# Mutations in a minibinder against a DUF1990 domain-containing protein

The target was a DUF1990 domain-containing protein from Pirellulaceae.

Target sequence: MLSFTKPNADSIARFLDQQAKLDFNYPDVGATDGELPSHYDHNSIEEEVGRRATDFQEAKAAMLAWKHFNVGWAAACPTTTPIREGENVAILARISGLWALAACRIIEVLHEESPTSKRFGYSFGTLPGHPEQGEERFEVRCSANGIVTYRITAFFRPNCLSAEIAWPYFRYRFNQFRRQSVDRLRRHVQDSS

Starting binder sequence: SELQRVRREVYAEVLDINEEVYRKAGGGGDVSEDEVDREYEVSSDAIGAALARLHLAQQRAQQ

Co-folded model of the target and the binder:
């Protein structure tokens, strides 16, 4: 959904209510859990975001508040959206004077903690009306050596003719988002000390 | 129709920008994605503006 004016909370809520009635727009739901499907573009990024004793919990808390989406030109709406299986989240982006609103649905939430290993993550997939068909997994891990890494894994393909024609541009925007998401989470963890 | 004309013009413009990006990044579809991404950072506003113009024409055609 595109608009010249920023959609307000009521417009976003109505949009999400409409999307909640719909299913995923692609068949390979959950495939970020393993080997990525071959007929999509693939992308991943994995970087250290912290190594101090509190940094895993700070990164997890930031993700629960959708701060990893706050990259200046994109955000999750509302930031109070629970990270819970079946939950629908709106992604709002500002591109060239337009506001773009699209919805994703959370597929899986991962919680694992042991004395030597901690993980928190989730995946979500695109709903109808999204310019793409795809899925993304966001995960923070803390290994036994105390290093906290943030990983984003995705597969995507165009869902409409405009996206097909502009696909290199869309790929650039998604790569930009992922780099900026890493930087945003790293800054949050560093500032929370 | 007006919408069909605008769509054709916007798609041609986006394709021209894509070709120019690949040319500047080192000539054709075999260049590295990092080099292409760097060139797209320069061109991203032009592509966004072209897609916005198509969206405006779509809204007008629905009225």
């Amino acid at each position: 959904m595109l608009s010249f004016t920023k959609p307000n909370a009521d417009s976003i809520a109505r949009f999400l209510d409409q999307q909640a009635k719909l299913d995923f727009n692609y068949p390979d739901v959950g495939a970020t859990d393993g080997e990525l499907p071959s007929h999509y573009d693939h992308n991943s990024i994995e970087e250290e975001v912290g190594r101090r004793a509190t940094d895993f919990q700070e990164a997890k808390a930031a993700m629960l508040a959708w701060k990893h989406f706050n990259v200046g030109w994109a955000a999750a709406c509302p930031t109070t959206t629970p990270i819970r299986e079946g939950e629908n989240v709106a992604i709002l982006a500002r591109i060239s004077g337009l506001w773009a609103l699209a919805a994703c649905r959370i597929i899986e939430v991962l919680h694992e903690e042991s004395p030597t290993s901690k993980r928190f993550g989730y995946s979500f997939g695109t709903l109808p009306g999204h310019p793409e068909q795809g899925e993304e997994r966001f995960e923070v891990r803390c290994s036994a050596n105390g290093i906290v890494t943030y990983r984003i894994t995705a597969f995507f393909r165009p869902n409409c003719l405009s996206a097909e024609i502009a696909w290199p541009y869309f790929r650039y925007r998604f790569n930009q988002f992922r780099r900026q998401s890493v930087d945003r989470l790293r800054r949050h963890v560093q500032d929370s000390s | 129709s007006e919408l069909q004309r605008v769509r054709r013009e916007v798609y041609a413009e986006v394709l021209d920008i894509n070709e120019e990006v690949y040319r500047k990044a080192g000539g054709g579809g075999d260049v590295s994605e990092d080099e292409v991404d760097r060139e797209y950072e320069v061109s991203s506003d032009a592509i966004g503006a072209a897609l916005a113009r198509l969206h405006l024409a779509q809204q007008r055609a629905q009225q």

All structures and effects on binding described here were computed, and none was tested by experiment.

## 1. Isoleucine 47 to leucine

In the starting design, the first reference, Ile47 of binder helix 2 rested against target Tyr169. Leucine was expected to reduce affinity. The variant could not be placed reliably on the target. Since both residues are hydrophobic and equal in size, the branching pattern probably mattered.

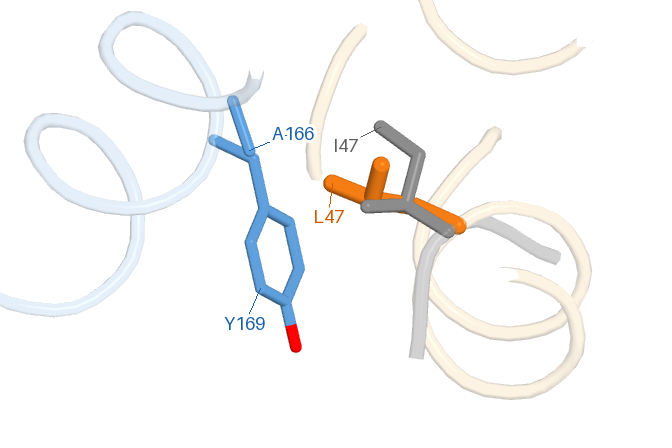
Isoleucine 47 (gray) to leucine (orange), overlaid on the reference pose, with target Ala166 and Tyr169 in blue. Here and below, any dashes link polar atoms that lie close in one sampled model; the text counts only contacts that most of the models share.

## 2. Tyrosine 40 to histidine

Tyr40, on binder helix 2, touched target Pro168, Tyr169 and Tyr172. The mutation was expected to hurt binding, and no dependable complex emerged. The smaller, more polar imidazole may have covered this cluster of rings poorly.

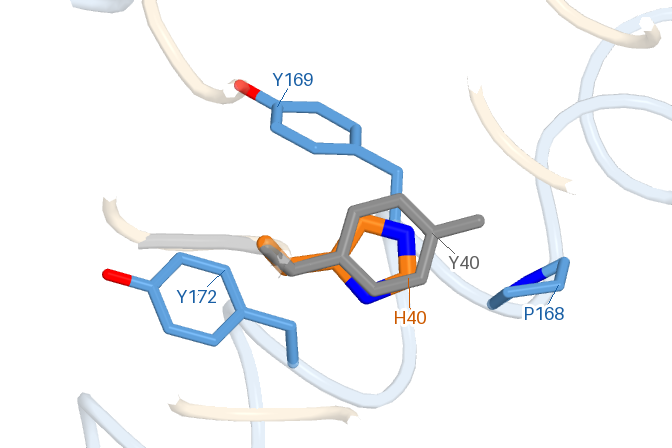
Tyrosine 40 to histidine, with target Pro168, Tyr169 and Tyr172.

## 3. Tyrosine 11 to leucine

On binder helix 1, Tyr11 lay against target Leu161 and Ile165 and hydrogen-bonded to Ser162. Leucine was expected to reduce affinity. The binding geometry became uncertain, perhaps because leucine offered neither the reach nor the polar tip of tyrosine.

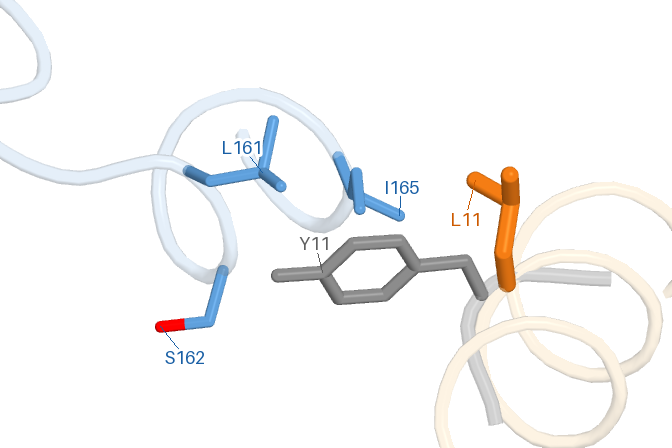
Tyrosine 11 to leucine, with target Leu161, Ser162 and Ile165.

## 4. Serine 44 to tryptophan and histidine 55 to leucine

In binder helix 2, Ser44 touched target Tyr169 and Tyr172, while His55 met target Leu2 and Leu98. Together the mutations were expected to hurt. No reliable arrangement was found. Tryptophan might have crowded the tyrosines, but this variant could not separate the two effects.

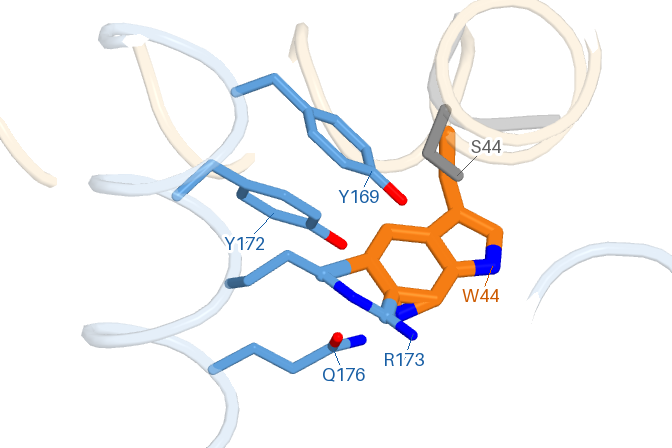
Serine 44 to tryptophan, with target Tyr169, Tyr172, Arg173 and Gln176.

## 5. Asparagine 18 to glutamate

Asn18 of binder helix 1 touched target Pro168 and hydrogen-bonded to the backbone of Ile165. Glutamate was expected to enhance affinity, and the variant became the reference.

Glu18 still touched Pro168 but bonded to the backbone of target Tyr169. Binder Ser44 gained hydrogen bonds to target Tyr169 and Arg173, and binder Arg7 reached target Leu161. Meanwhile, binder Tyr11 lost Leu161 and Ser162, and binder Leu15 lost Ile165. Exchanging an amide for a longer side chain that only accepts hydrogen bonds may have reseated the helices.

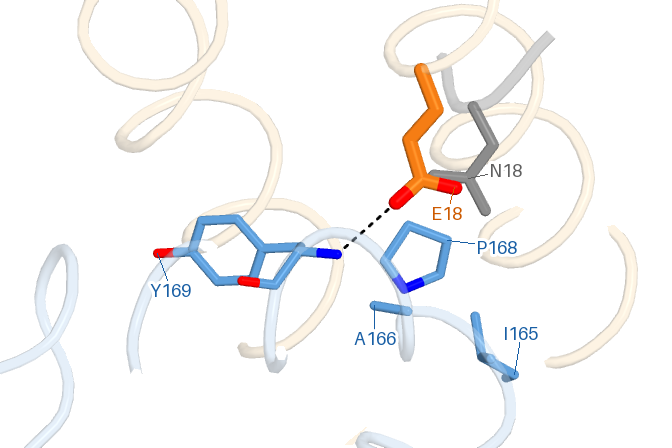
Asparagine 18 to glutamate, with target Ile165, Ala166, Pro168 and Tyr169.

## 6. Arginine 7 to lysine

Arg7, early in binder helix 1, leaned on target Leu161. Lysine was expected to leave affinity about the same and was not adopted. It preserved the contact, plausibly because both residues offer a hydrocarbon stem.

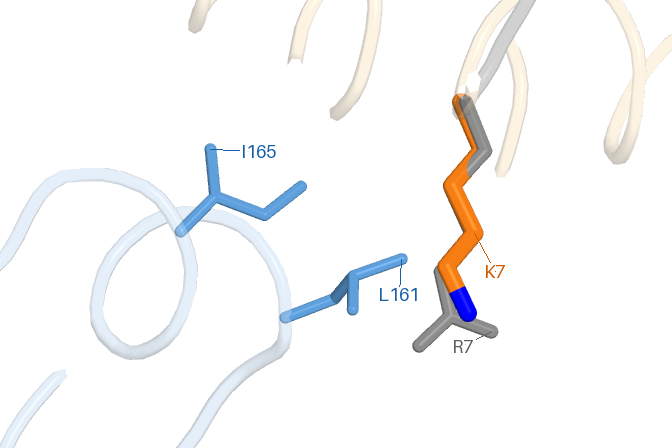
Arginine 7 to lysine, with target Leu161 and Ile165.

## 7. Tyrosine 11 to arginine and lysine 24 to arginine

In binder helix 1, Tyr11 now touched only target Ile165, and Lys24 had no lasting partner on the target. The pair of mutations was expected to help, and both were carried forward.

Arg11 kept the Ile165 contact, Arg24 remained unengaged, and binder Tyr40 lost target Pro168. These contacts did not explain the gain, and neither mutation could be credited alone.

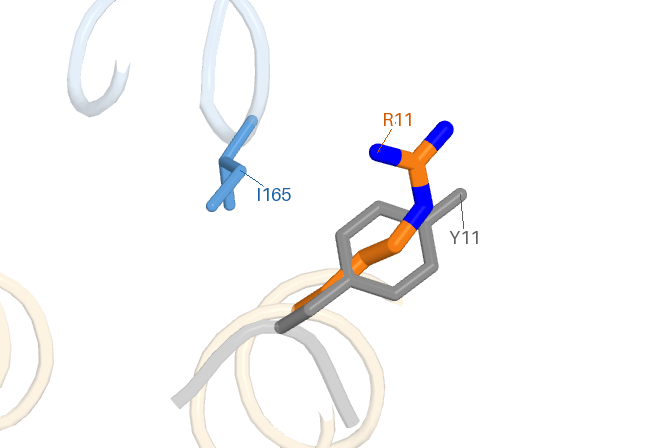
Tyrosine 11 to arginine, with target Ile165.

## 8. Histidine 55 to leucine

His55, late in binder helix 2, touched target Leu2. Leucine was expected to make little difference, so the reference stood. Leu55 met target Ser3 and Phe4 instead, while binder Ala52 lost target Leu98, apparently an even trade. This cast suspicion on the tryptophan in variant 4, although the surrounding sequence had since changed.

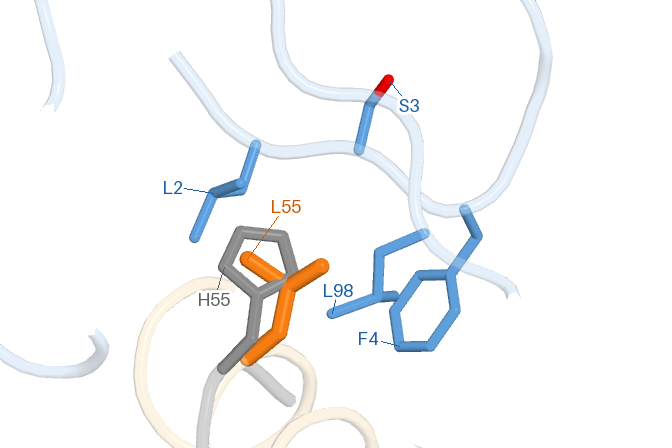
Histidine 55 to leucine, with target Leu2, Ser3, Phe4 and Leu98.

## 9. Glutamate 41 to aspartate and leucine 51 to glycine

On binder helix 2, Glu41 grazed target Tyr172 and Gln176, while Leu51 sat against target Ser162, Ala166 and Tyr169. The combination was expected to reduce affinity sharply, and it gave no well-defined complex. Glycine removes a hydrophobic side chain and tends to destabilize helices, making it the likelier cause, though it was not tested alone.

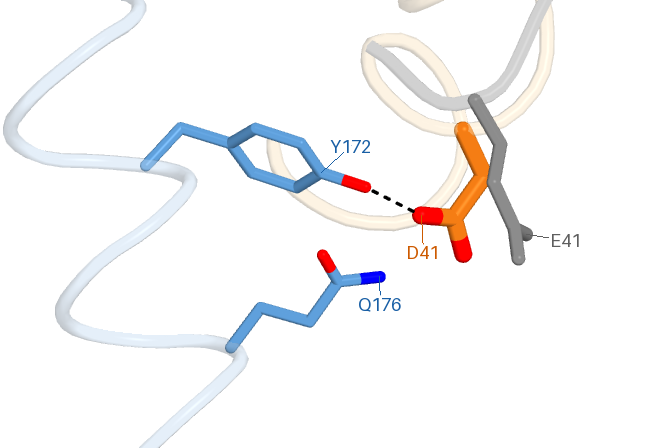
Glutamate 41 to aspartate, with target Tyr172 and Gln176.

## 10. Valine 14 to leucine

Val14 of binder helix 1 contacted target Ile165 and Ala166. Leucine was expected to enhance affinity and entered the reference.

Leu14 touched only Ala166, but binder Arg7 and Val10 closed onto Ile165, and binder Glu33 met target Arg179. Binder Glu18 lost both its contacts, and binder Asp37 ceased packing against target Tyr172. The benefit probably came from a shift in the whole interface.

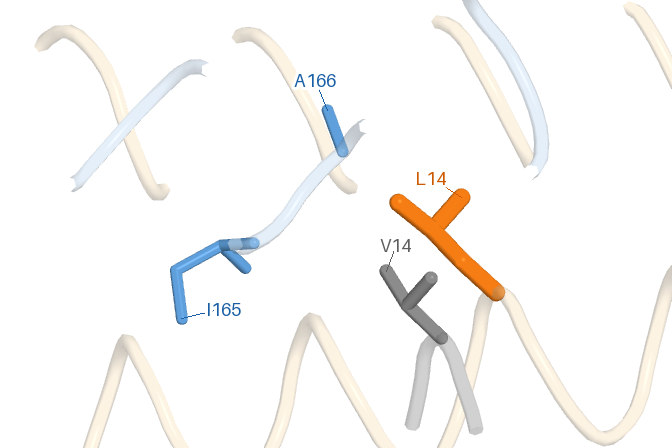
Valine 14 to leucine, with target Ile165 and Ala166.

## 11. Valine 10 to arginine and alanine 52 to aspartate

Val10 of binder helix 1 touched target Ile165, and Ala52 of helix 2 touched target Phe4. These mutations were expected to hurt badly. The binder's position could no longer be established. Each put a charge against a nonpolar partner, so either or both may have been responsible.

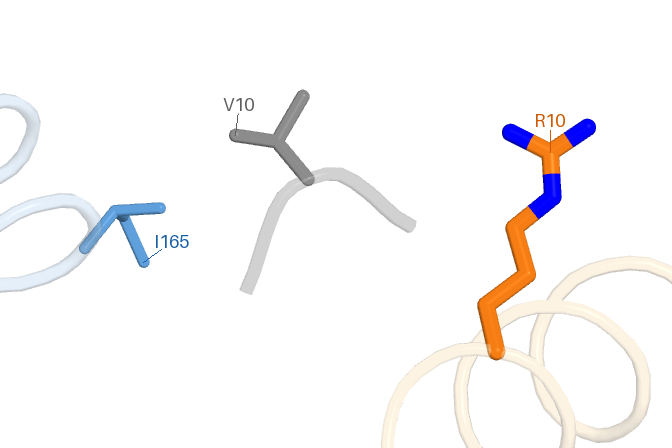
Valine 10 to arginine, overlaid on the reference pose, with target Ile165.

## 12. Histidine 55 to tyrosine

Binder His55 now rested on target Leu2 and Phe4. Tyrosine was expected to be roughly neutral and was not retained. It kept both contacts and added a hydrogen bond to the Leu2 backbone, which may merely have replaced a bond to water.

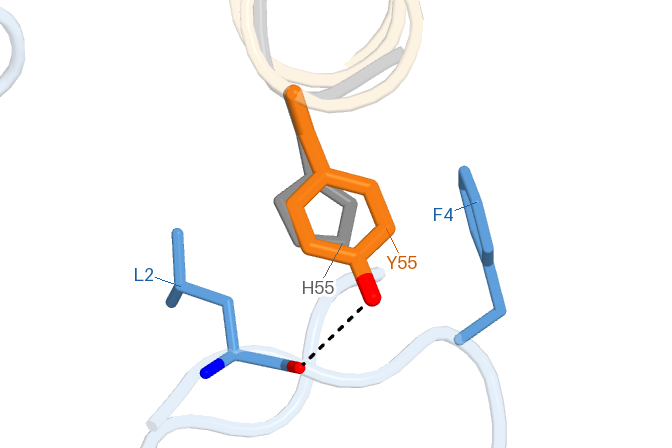
Histidine 55 to tyrosine, with target Leu2 and Phe4.

## 13. Valine 36 to isoleucine and aspartate 37 to asparagine

In binder helix 2, Val36 touched target Tyr172. Its neighbor Asp37 hydrogen-bonded to that tyrosine, touched target Gln176 and formed a salt bridge with target Arg179. The double mutation was expected to reduce affinity greatly.

Ile36 made no persistent contact, and Asn37 simply lay against Tyr172. Binder Val10, Glu33 and Gln58 lost contacts, while Leu14, Glu18 and Leu54 gained some. Losing the salt bridge was a plausible cause, though isoleucine could have contributed.

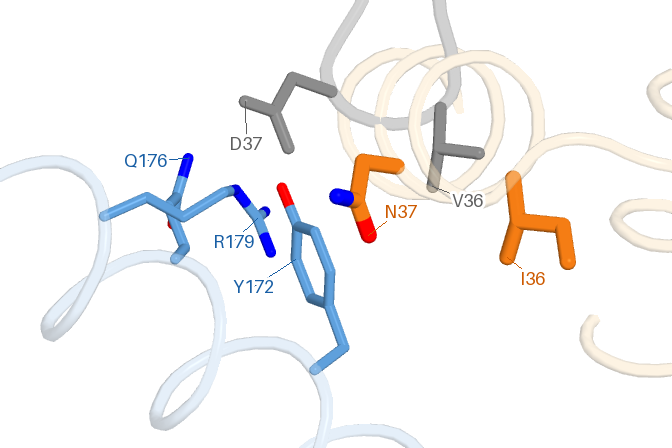
Valine 36 to isoleucine and aspartate 37 to asparagine, with target Tyr172, Gln176 and Arg179.

## 14. Aspartate 37 to tryptophan

Binder Asp37, the partner of target Tyr172, Gln176 and Arg179, was next changed alone. Tryptophan was expected to hurt severely. It touched only Tyr172, and binder Val10 and Arg11 left target Ile165. New packing by binder Leu14, Glu18 and Leu54 apparently could not replace the carboxylate's hydrogen bond and salt bridge.

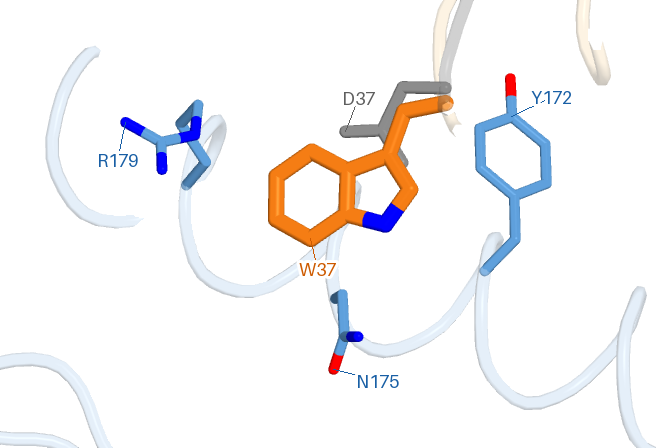
Aspartate 37 to tryptophan, with the reference overlaid on the variant's pose beside target Tyr172, Asn175 and Arg179.

## 15. Leucine 14 to methionine

Binder Leu14 touched target Ala166. Methionine was expected to reduce affinity. It reached target Ile165 as well, but binder Arg7 and Val10 lost that residue, much as with the original valine. Leucine's shape may have left more room for those neighbors.

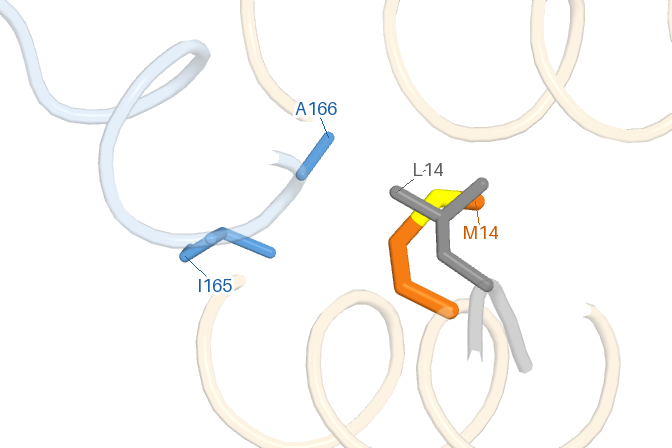
Leucine 14 to methionine, with target Ile165 and Ala166.

## 16. Leucine 51 to phenylalanine

Binder Leu51 lay against target Tyr169. Phenylalanine was expected to hurt. It kept Tyr169 and added target Ala166, so the contacts alone offered no explanation; the rigid ring may have fitted less comfortably.

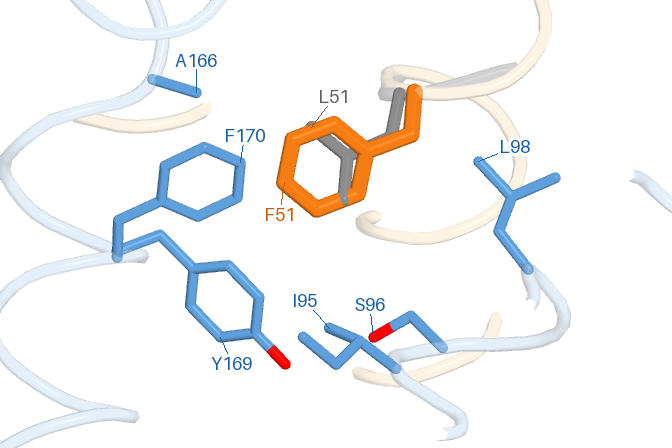
Leucine 51 to phenylalanine, with target residues including Leu98, Ala166, Tyr169 and Phe170.

## 17. Aspartate 37 to glutamate

This mutation lengthened the binder acid that engaged target Tyr172, Gln176 and Arg179. It was expected to reduce affinity markedly. Glu37 hydrogen-bonded to target Gln176 and Gln180 and, through its backbone, to Tyr172, but made no salt bridge with Arg179. Charge alone seemed insufficient: the extra methylene probably misplaced the carboxylate.

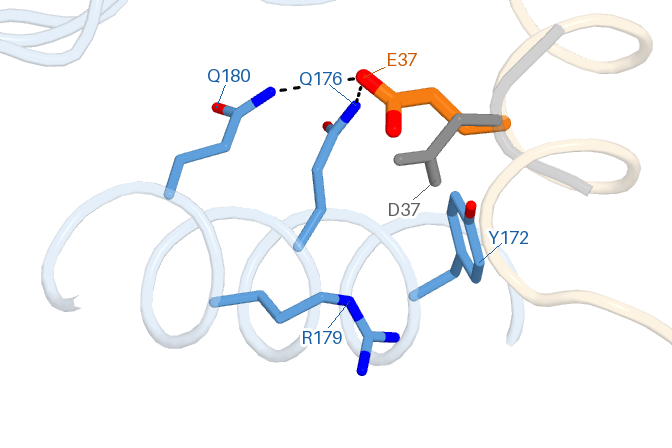
Aspartate 37 to glutamate, with target Tyr172, Gln176, Arg179 and Gln180.

## 18. Arginine 7 to glutamate and glutamate 33 to aspartate

Binder Arg7 touched target Leu161 and Ile165, while Glu33 of binder helix 2 formed a salt bridge with target Arg179. Together the mutations were expected to enhance affinity, and both were kept. Each new residue preserved its predecessor's contacts, leaving the gain unexplained. Altered overall charge or better salt-bridge geometry might have contributed.

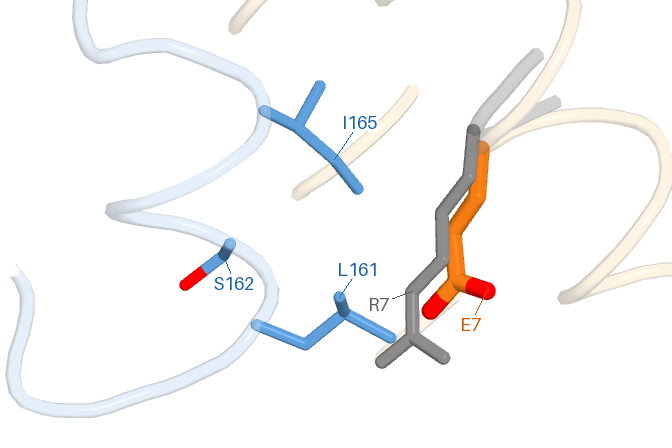
Arginine 7 to glutamate, with target Leu161, Ser162 and Ile165.

## The resulting design and the target's preferences

Variant 18 was the best design, with predicted binding far better than at the start. It carried the new residues Glu7, Arg11, Leu14, Glu18, Arg24 and Asp33.

Final binder sequence: SELQRVEREVRAELLDIEEEVYRRAGGGGDVSDDEVDREYEVSSDAIGAALARLHLAQQRAQQ

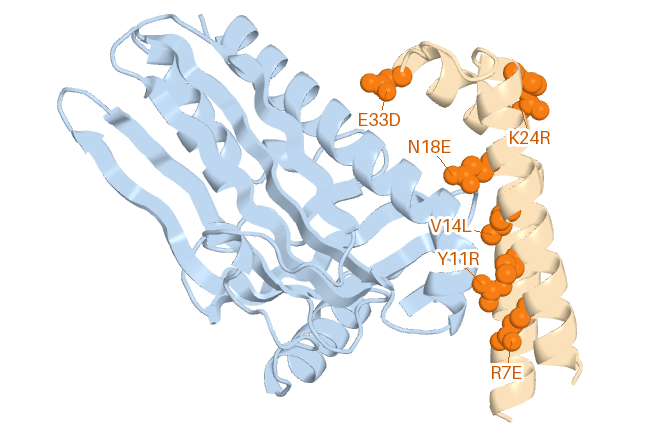
The final complex, with the target in pale blue, the binder in pale orange and the mutated side chains as orange spheres.

The predictions favored a closely fitted nonpolar surface with an acidic end. On binder helix 2, Asp33 and Asp37 paired with target Arg179, and every variant that replaced Asp37 fared far worse. Binder Val36, Tyr40, Ile47 and Leu51 covered target Tyr169 and Tyr172, with tyrosine preferred at 40, isoleucine at 47 and leucine at 51. Binder Ala52, His55 and Leu56 met target Phe4, and position 55 also accepted leucine or tyrosine.

On helix 1, the models favored leucine at 14, against target Ala166, and glutamate at 18, beside target Pro168. Target Ile165 accommodated binder Val10 and charged residues at 7 and 11, probably through their hydrocarbon stems.

The predictions argued against leucine at 11, methionine at 14 and phenylalanine at 51. Paired mutations argued less certainly against bulk at 44, glycine at 51 and charges at 10 or 52. Added contacts did not reliably improve predicted affinity, and even conservative changes in length or branching could reduce it.